Biochemist: The target is a C-type lysozyme inhibitor domain-containing protein from a Rhodobacterales bacterium: MLKIKISLIFFLFHLSNVVVADEHSLSTTFSCDVLRHVQVLRTVITEFDKFKFEVIVKKENIVLTDRYFYGSSNLEYLNKESENNWLASDGTNRFKLNKNYLYISRLDSVGVKSISAFCKIKKFE

The starting nanobody, numbered sequentially along the chain, is: QVQLQESGGGLVQAGGSLRLSCAASGSILIINAFTWYRQAPGKQREWVATMLSSGSTNYASSVEGRFTLSRDNAKNTVYLQMNSLKPEDTAVYYCNLQVGWADYWGQGTQVTVSS

Predicted complex (target, then binder):
Amino acid sequence: MLKIKISLIFFLFHLSNVVVADEHSLSTTFSCDVLRHVQVLRTVITEFDKFKFEVIVKKENIVLTDRYFYGSSNLEYLNKESENNWLASDGTNRFKLNKNYLYISRLDSVGVKSISAFCKIKKFE
Amino acid sequence: QVQLQESGGGLVQAGGSLRLSCAASGSILIINAFTWYRQAPGKQREWVATMLSSGSTNYASSVEGRFTLSRDNAKNTVYLQMNSLKPEDTAVYYCNLQVGWADYWGQGTQVTVSS
């Protein structure tokens, strides 16, 4: 009787674990506040205004949804299977999110830009 | 999406003047810089001039005093006024626009300065 109950609980727990694993979040949305945003262009250093933006961490890639990142909004992972540590790039832009701290940089044909930001989880999907 | 349209190139005699235009259209959030480059046949692309969002301008030494940047914010257009043109100024001129995080290139406009 106790053996049967333990087996049924273990079986139900095993089924629940499989269902939970299959229901892994497809994406996580972060809300990020810019800490610093700097550009170096022809040796001139410019600091830009702070703003808020969202980052969507998907299974396959990173998406920057804000209009500020239009044209550079889809980044592919450089690392795999890392909790709270995402490295991504599209060849021109580099993205690193470790826990709550985000660093984005861009080397283009005319200069270098960077953003540092503090990010919090907004939602899971 | 941001699109750039360059215009104002053409054939001109040495000592003459041209004004190049670079007009931006599309979803323009923040214009961080305008930069002109030029490339002559068989040569490397050369930086010409930059205007930052502050309005601050910088010029290559080869054009300083002859070329002037200006802009019309209402039209999202930057201009390169080219005076005292020399045969050495013959090139395809390219506009680079920095909008927010990304940059965009025009297709180029030919400037030919005859002696």
């Amino acid at each position: 009787m106790l053996k049967i109950k333990i087996s049924l609980i273990f079986f139900l727990f095993h089924l629940s674990n499989v269902v939970v694993a299959d229901e892994h979040s497809l994406s996580t949305t972060f809300s990020c506040d810019v800490l610093r945003h700097v550009q170096v262009l022809r040796t001139v250093i410019t600091e830009f205004d702070k703003f808020k933006f969202e980052v969507i961490v998907k299974k396959e890639n990173i998406v920057l949804t804000d209009r500020y990142f239009y044209g550079s909004s889809n980044l592919e992972y450089l690392n795999k299977e890392s909790e709270n540590n995402w490295l991504a790039s599209d060849g021109t832009n580099r993205f690193k999110l470790n826990k709550n701290y985000l660093y984005i940089s861009r080397l283009d044909s005319v200069g270098v830009k960077s953003i540092s930001a503090f990010c919090k989880i907004k939602k899971f999907e | 999406q941001v699109q750039l349209q360059e215009s104002g190139g053409g054939l001109v005699q040495a000592g003459g003047s041209l004004r190049l235009s670079c007009a931006a259209s599309g979803s323009i959030l923040i214009i961080n810089a305008f930069t002109w480059y030029r490339q002559a046949p068989g040569k490397q692309r050369e930086w010409v001039a930059t205007m930052l969002s502050s309005g601050s301008t910088n010029y290559a030494s080869s054009v300083e005093g002859r070329f002037t940047l200006s802009r019309d914010n209402a039209k999202n257009t930057v201009y390169l006024q080219m005076n005292s043109l020399k045969p050495e100024d013959t090139a395809v001129y390219y506009c680079n626009l920095q909008v927010g995080w990304a940059d965009y290139w025009g297709q180029g406009t030919q400037v030919t300065v005859s002696s």

Structural biologist: All structures and binding effects here are computed, not measured.

Biochemist: What does G100A/D103N do in CDR3? Gly100 grazes the target's Tyr68 and Lys113, while Asp103 forms a salt bridge with its Arg106 but sits against its like-charged Asp108.

Structural biologist: Predicted binding is weaker. Ala100 meets Tyr68, Asn103 hydrogen-bonds to Asp108 and Lys113, and the salt bridge goes. Neither edit can be blamed alone.

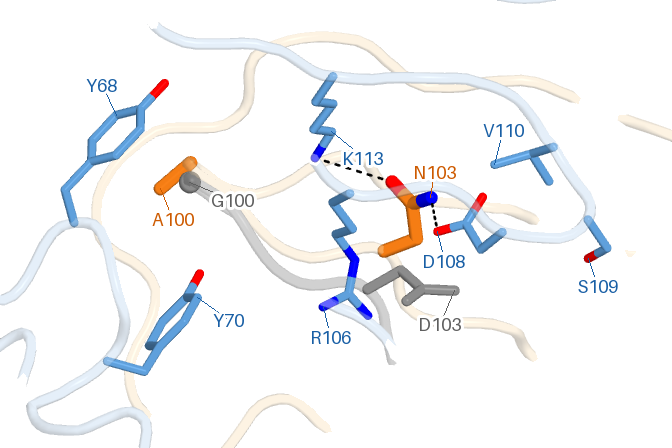
G100A/D103N near target Tyr68, Arg106, Asp108 and Lys113, with old side chains gray, new ones orange and target residues blue. Dashes in these pictures mark polar contacts in a single prediction; the text counts only contacts that most of the models share.

Biochemist: And I30V/D103S? Ile30, in CDR1, rests on the target's Tyr68.

Structural biologist: It scores level with the parent sequence, which stays. Val30 loses that contact, while Ser103 trades the salt bridge for a hydrogen bond to target Asp108. Losses and gains may cancel.

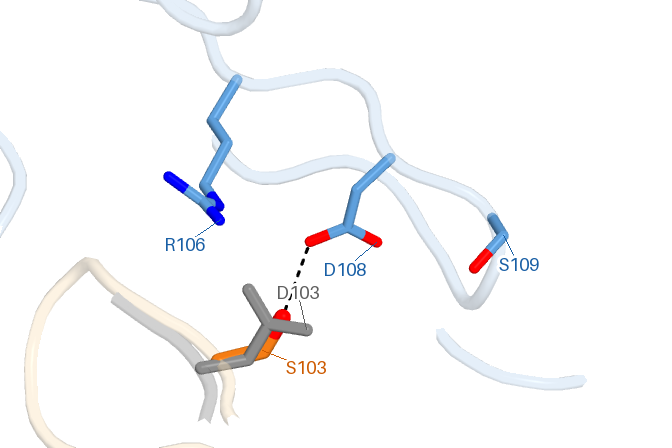
D103S beside target Arg106 and Asp108.

Biochemist: What about N32L/G100L? Asn32, in CDR1, lies against the target's Phe48.

Structural biologist: The mutant underperforms in silico. Both leucines find contacts, including target His37, but the binder's Trp101 loses His37 and its backbone hydrogen bond to target Tyr68. The added bulk may displace it.

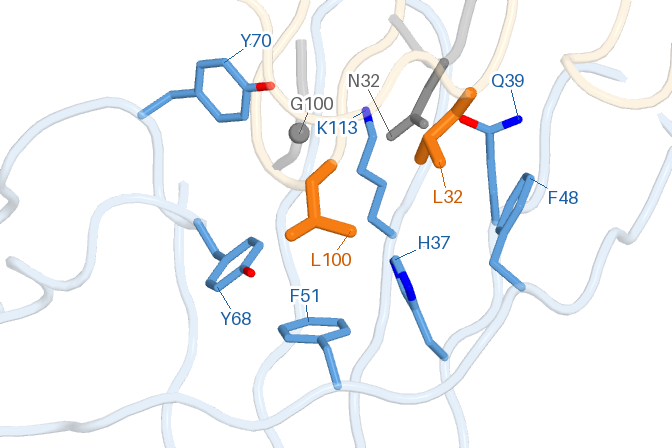
N32L/G100L near target His37, Phe48 and Tyr68.

Biochemist: L29E puts an acid where CDR1 leans on the target's Arg67 and Tyr68. How does it fare?

Structural biologist: It scores below the parent sequence. Glu29 forms a salt bridge with Arg67 but leaves Tyr68. The ion pair perhaps fails to repay the cost of stripping water from the charges.

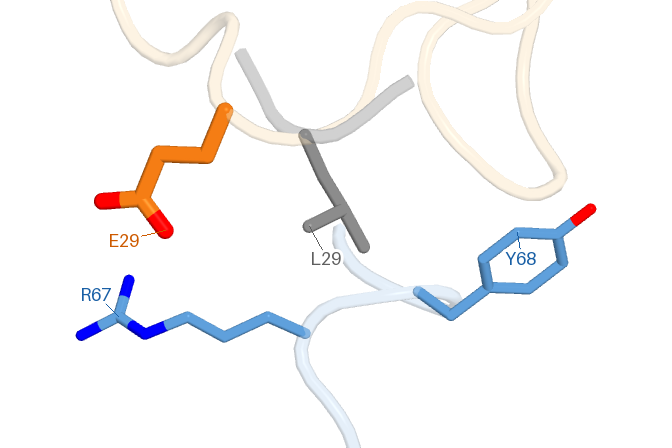
L29E beside target Arg67 and Tyr68.

Biochemist: And W101N? Trp101 nestles among the target's His37, Tyr68, Phe69, Ile104, Arg106, Lys113 and Ile115, and hydrogen-bonds to its Asn93.

Structural biologist: Predicted binding is far weaker, and no reliable binding mode emerges. The large indole ring probably anchors the interface, filling a space that asparagine cannot.

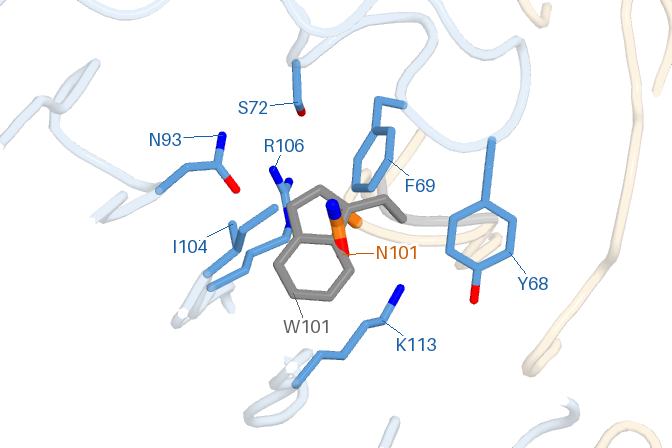
W101N laid onto the parent's pose, near target Tyr68, Phe69, Asn93 and Ile104.

Biochemist: What about D103G, removing the side chain beside the target's Arg106 and Asp108?

Structural biologist: This mutant outperforms in silico and becomes the parent sequence. Gly103 hardly reaches either residue, and the binder's Gln98 gains contact with target Lys113. Relief of charge repulsion may help, but serine and asparagine offered that too in their paired edits, so glycine's size or flexibility may also matter.

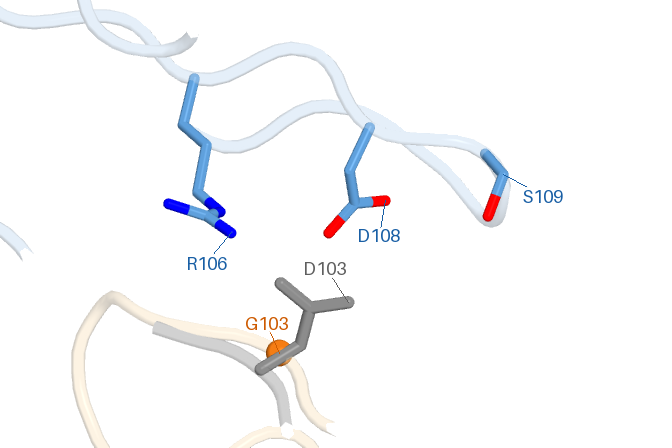
D103G beside target Arg106 and Asp108.

Biochemist: And L29S/T50L? Leu29 touches the target's Arg67, and Thr50, in CDR2, its Leu41.

Structural biologist: Predicted binding is stronger, so both edits carry forward. Ser29 still meets Arg67, which gains a hydrogen bond from the binder's Ile28 backbone. Leu50 spans target Leu41 and Val44, plausibly a better hydrophobic match, though the edits share the credit.

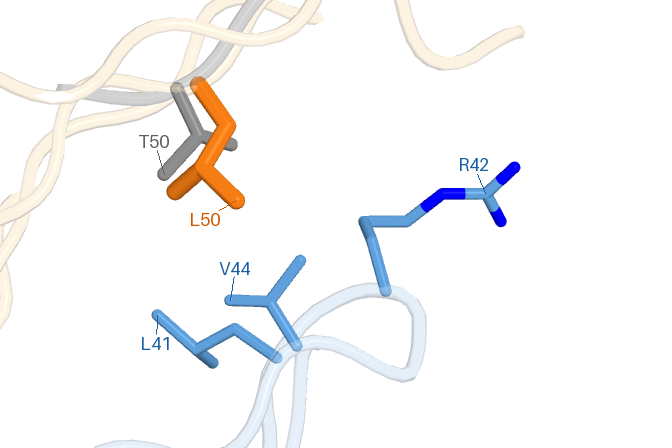
T50L beside target Leu41, Arg42 and Val44.

Biochemist: What does L52Q/A102D do? Leu52 skims the target's Gln39, Val44 and Thr46, and Ala102 its Tyr70, Ser72, Arg106 and Lys113.

Structural biologist: It scores far below the parent sequence, without a dependable pose. A charge next to the binder's Trp101 might be disruptive, but there are no contacts to test that idea.

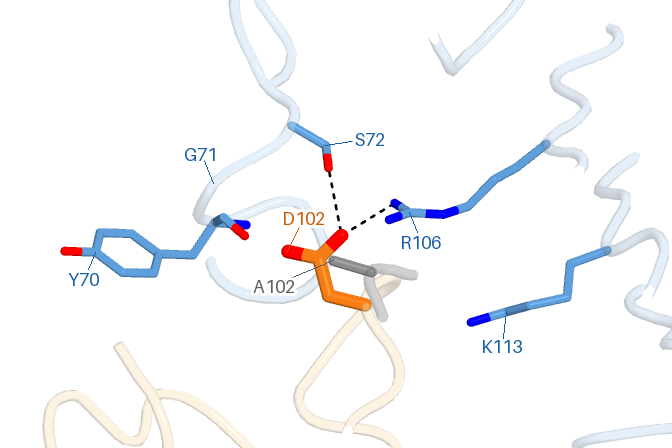
A102D near target Tyr70, Arg106 and Lys113.

Biochemist: And S29Q/N96I? Ser29 contacts the target's Arg67, and Asn96, in CDR3, its Val110.

Structural biologist: This is expected to be a much weaker binder. The nanobody shifts: Gln29 moves to target Tyr70, Ile96 scarcely reaches Val110, and framework Tyr37 loses Val110. Either edit could cause the slip.

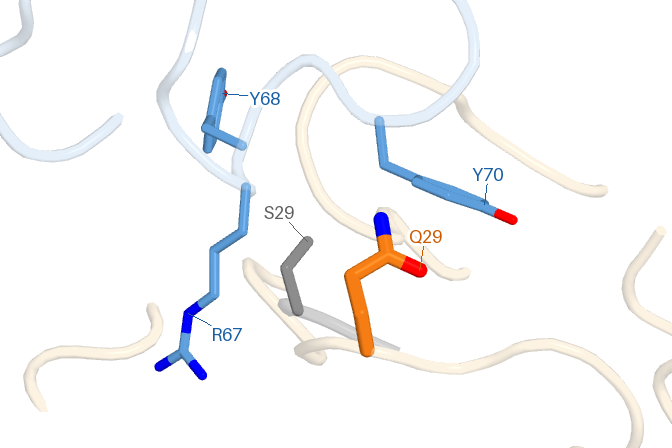
S29Q near target Arg67, Tyr68 and Tyr70.

Biochemist: How about S27A/S53Y/G100L/G103N? Ser27 touches the target's Tyr70, Ser53 brushes its Phe48, Gly100 makes a backbone hydrogen bond to its Lys113, and Gly103 lies near its Asp108.

Structural biologist: It underperforms badly in silico. Ala27 keeps Tyr70, Tyr53 finds no steady partner, Leu100 reaches target Tyr68 and Asn103 bonds to Asp108. Meanwhile CDR1 lets go of target Arg67 and Tyr68, which may outweigh the gains.

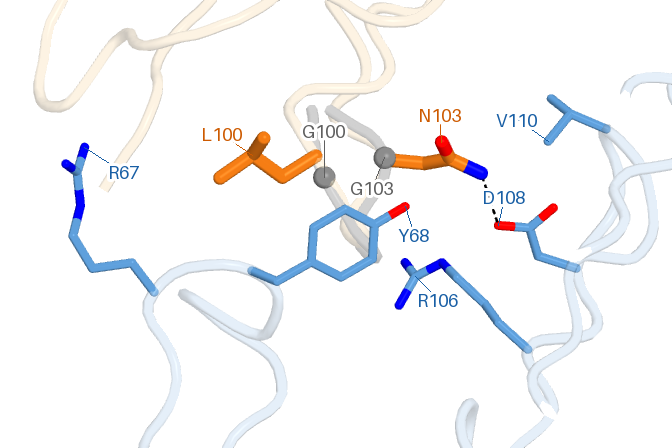
G100L/G103N near target Tyr68, Arg106 and Asp108.

Biochemist: And L52R/Y104W? Leu52 is loosely beside the target's Val44, and Tyr104, in CDR3, hydrogen-bonds to the backbone of its Tyr70.

Structural biologist: Predicted binding is much weaker. Arg52 rests on Val44 with no acidic partner, and Trp104, lacking the hydroxyl, loses the hydrogen bond. Either could be costly.

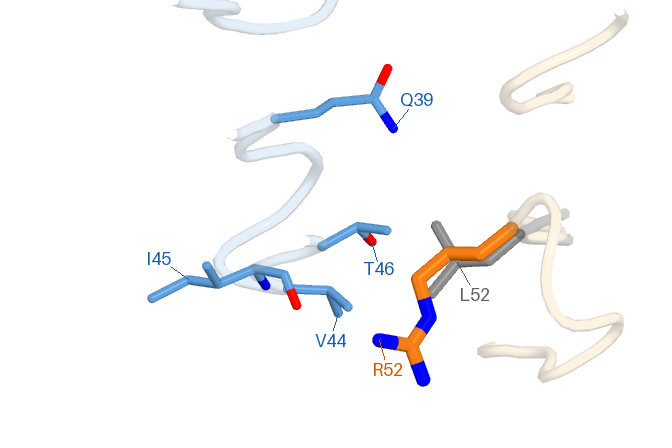
L52R near target Gln39, Val44 and Thr46.

Biochemist: What about Q98K/V99W in CDR3? Gln98 hydrogen-bonds to the target's Lys113, and Val99 grazes its Tyr68.

Structural biologist: The mutant scores far below the parent sequence and has no trustworthy pose. Lys98 could repel Lys113, although the tryptophan's part cannot be separated.

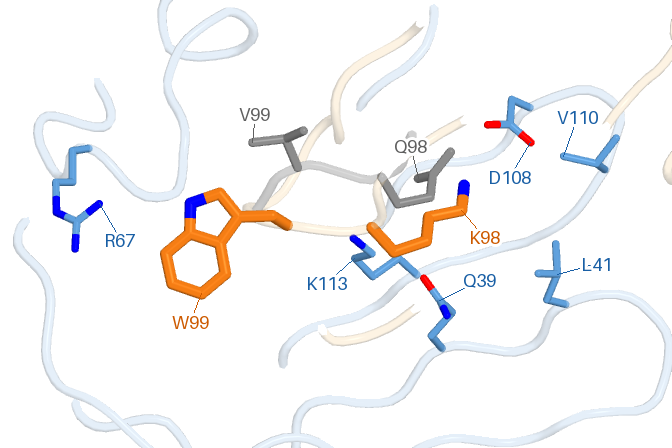
Q98K/V99W near target Arg67, Asp108 and Lys113.

Biochemist: And I30F/L52T/N58K/V99Y? Ile30 sits on the target's Tyr68, which Val99 only brushes. Leu52 and Asn58, in CDR2, are marginally in touch with its Val44.

Structural biologist: It is expected to be a stronger binder and becomes the parent sequence. Phe30 covers target Arg67 and Tyr68. Lys58 lies along Val44 and hydrogen-bonds to target Thr43 and the Arg42 backbone. Thr52 and Tyr99 make little or no contact, so Phe30 and Lys58 are the likelier contributors, though neither is isolated.

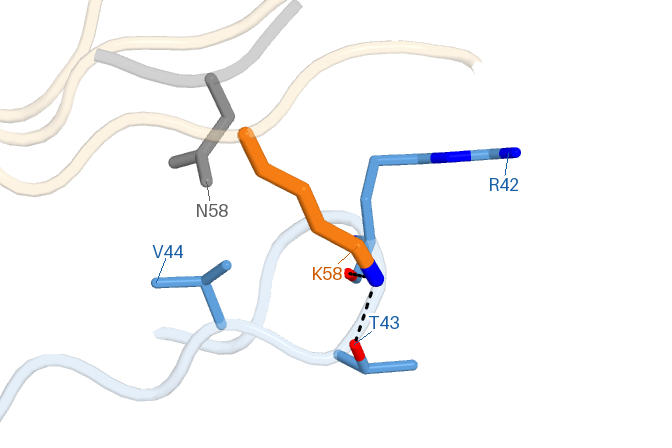
N58K beside target Arg42, Thr43 and Val44.

Biochemist: Q98D places an acid where glutamine hydrogen-bonds to the target's Lys113. What happens?

Structural biologist: Predicted binding is far weaker. The salt bridge forms, but the binder's Trp101 loses its backbone hydrogen bond to Lys113, and its Asn32 loses bonds to target Gln39 and Tyr68. The shorter, charged side chain seems to upset the surrounding network.

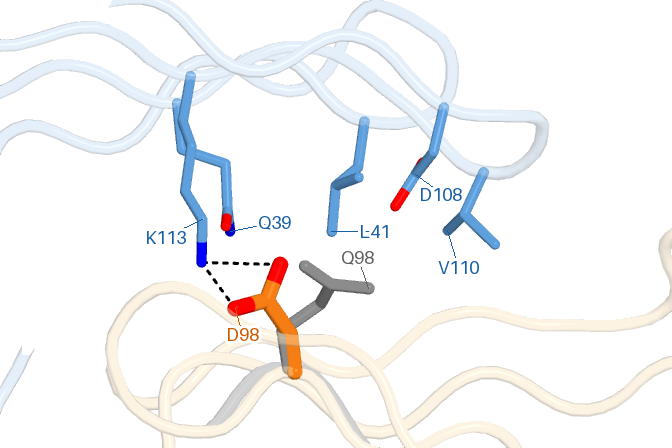
Q98D near target Gln39, Asp108 and Lys113.

Biochemist: And S56D/N96S/W101Y/Y104F? Ser56 skims the target's Val44, Asn96 touches its Val110, Trp101 fills the site by its Tyr68 and Phe69, and Tyr104 grazes its Tyr70.

Structural biologist: It heavily underperforms in silico, with no credible pose. Given W101N, losing the tryptophan is the chief suspect, but the accompanying edits leave tyrosine's own effect uncertain.

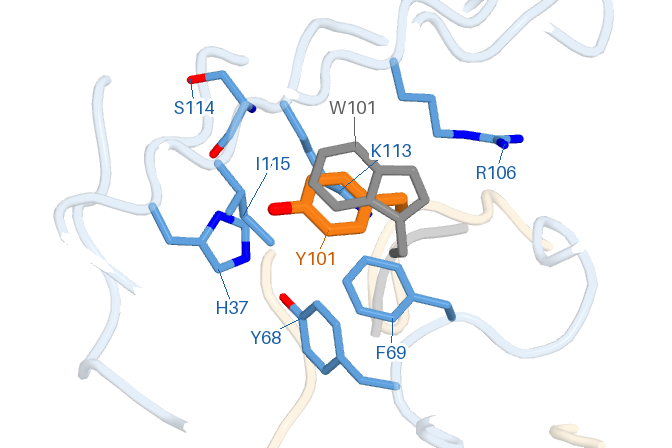
W101Y laid onto the parent's pose, near target His37, Tyr68, Phe69 and Lys113.

Biochemist: What about S27T/F30V/T52I/Y99G? Phe30 covers the target's Arg67 and Tyr68, Thr52 brushes its Val44, and Ser27 and Tyr99 have no steady partner.

Structural biologist: Predicted binding is about the same, so the parent sequence stays. Val30 keeps only Tyr68 and Gly99 touches nothing steadily, while Thr27 gains target Tyr70 and Ile52 settles on Val44, perhaps compensating.

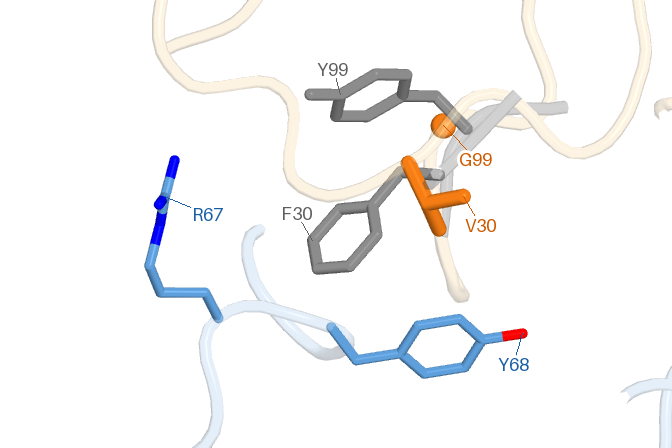
F30V/Y99G near target Arg67 and Tyr68.

Biochemist: And S56G, where CDR2 only just reaches the target's Val44?

Structural biologist: It scores on a par with the parent sequence and is not kept. Gly56 has no steady contact, suggesting the serine adds little.

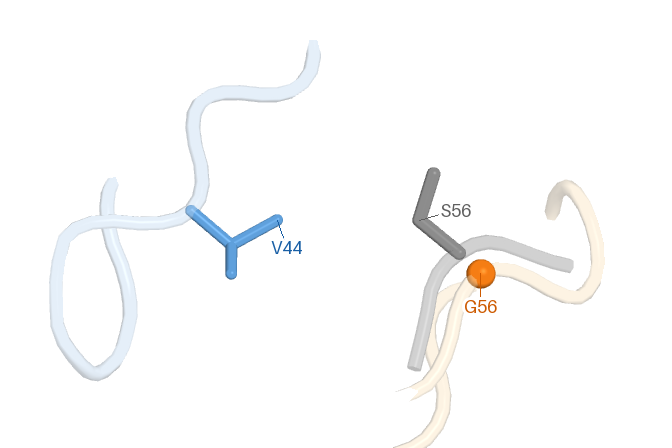
S56G near target Val44.

Biochemist: Which design is best overall?

Structural biologist: The one carrying L29S/I30F/T50L/L52T/N58K/V99Y/D103G, which scores far above the start and has a confidently predicted interface: QVQLQESGGGLVQAGGSLRLSCAASGSISFINAFTWYRQAPGKQREWVALMTSSGSTKYASSVEGRFTLSRDNAKNTVYLQMNSLKPEDTAVYYCNLQYGWAGYWGQGTQVTVSS

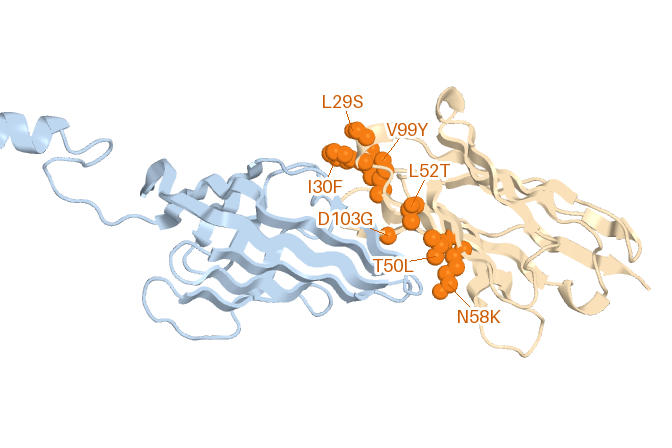
The final complex, with the target pale blue, the binder pale orange and side chains that differ from the start as orange spheres.

Biochemist: So what does this target want from a binder?

Structural biologist: Above all, the predictions favor tryptophan at binder position 101, among target Tyr68, Phe69, Ile104 and Ile115. Around it they favor glycine at 100 and 103, and neutral Gln98 bonding to target Lys113, which the backbone of binder residues 100 to 102 also engages.

Further out, with evidence only from combined edits, they favor hydrophobic Leu50 on target Leu41 and Val44, a long hydrogen-bond donor such as Lys58 by target Arg42 and Thr43, and a hydrophobic residue at 30 on target Tyr68. The binder's Asn32, Tyr37 and Asn96 retain contacts with target Phe48 or Val110, while positions 56 and 99 appear more forgiving.

They disfavor replacing Trp101, probably also crowding it, and adding acids just to pair with target Arg67 or Lys113: both salt bridges form, yet predicted binding weakens.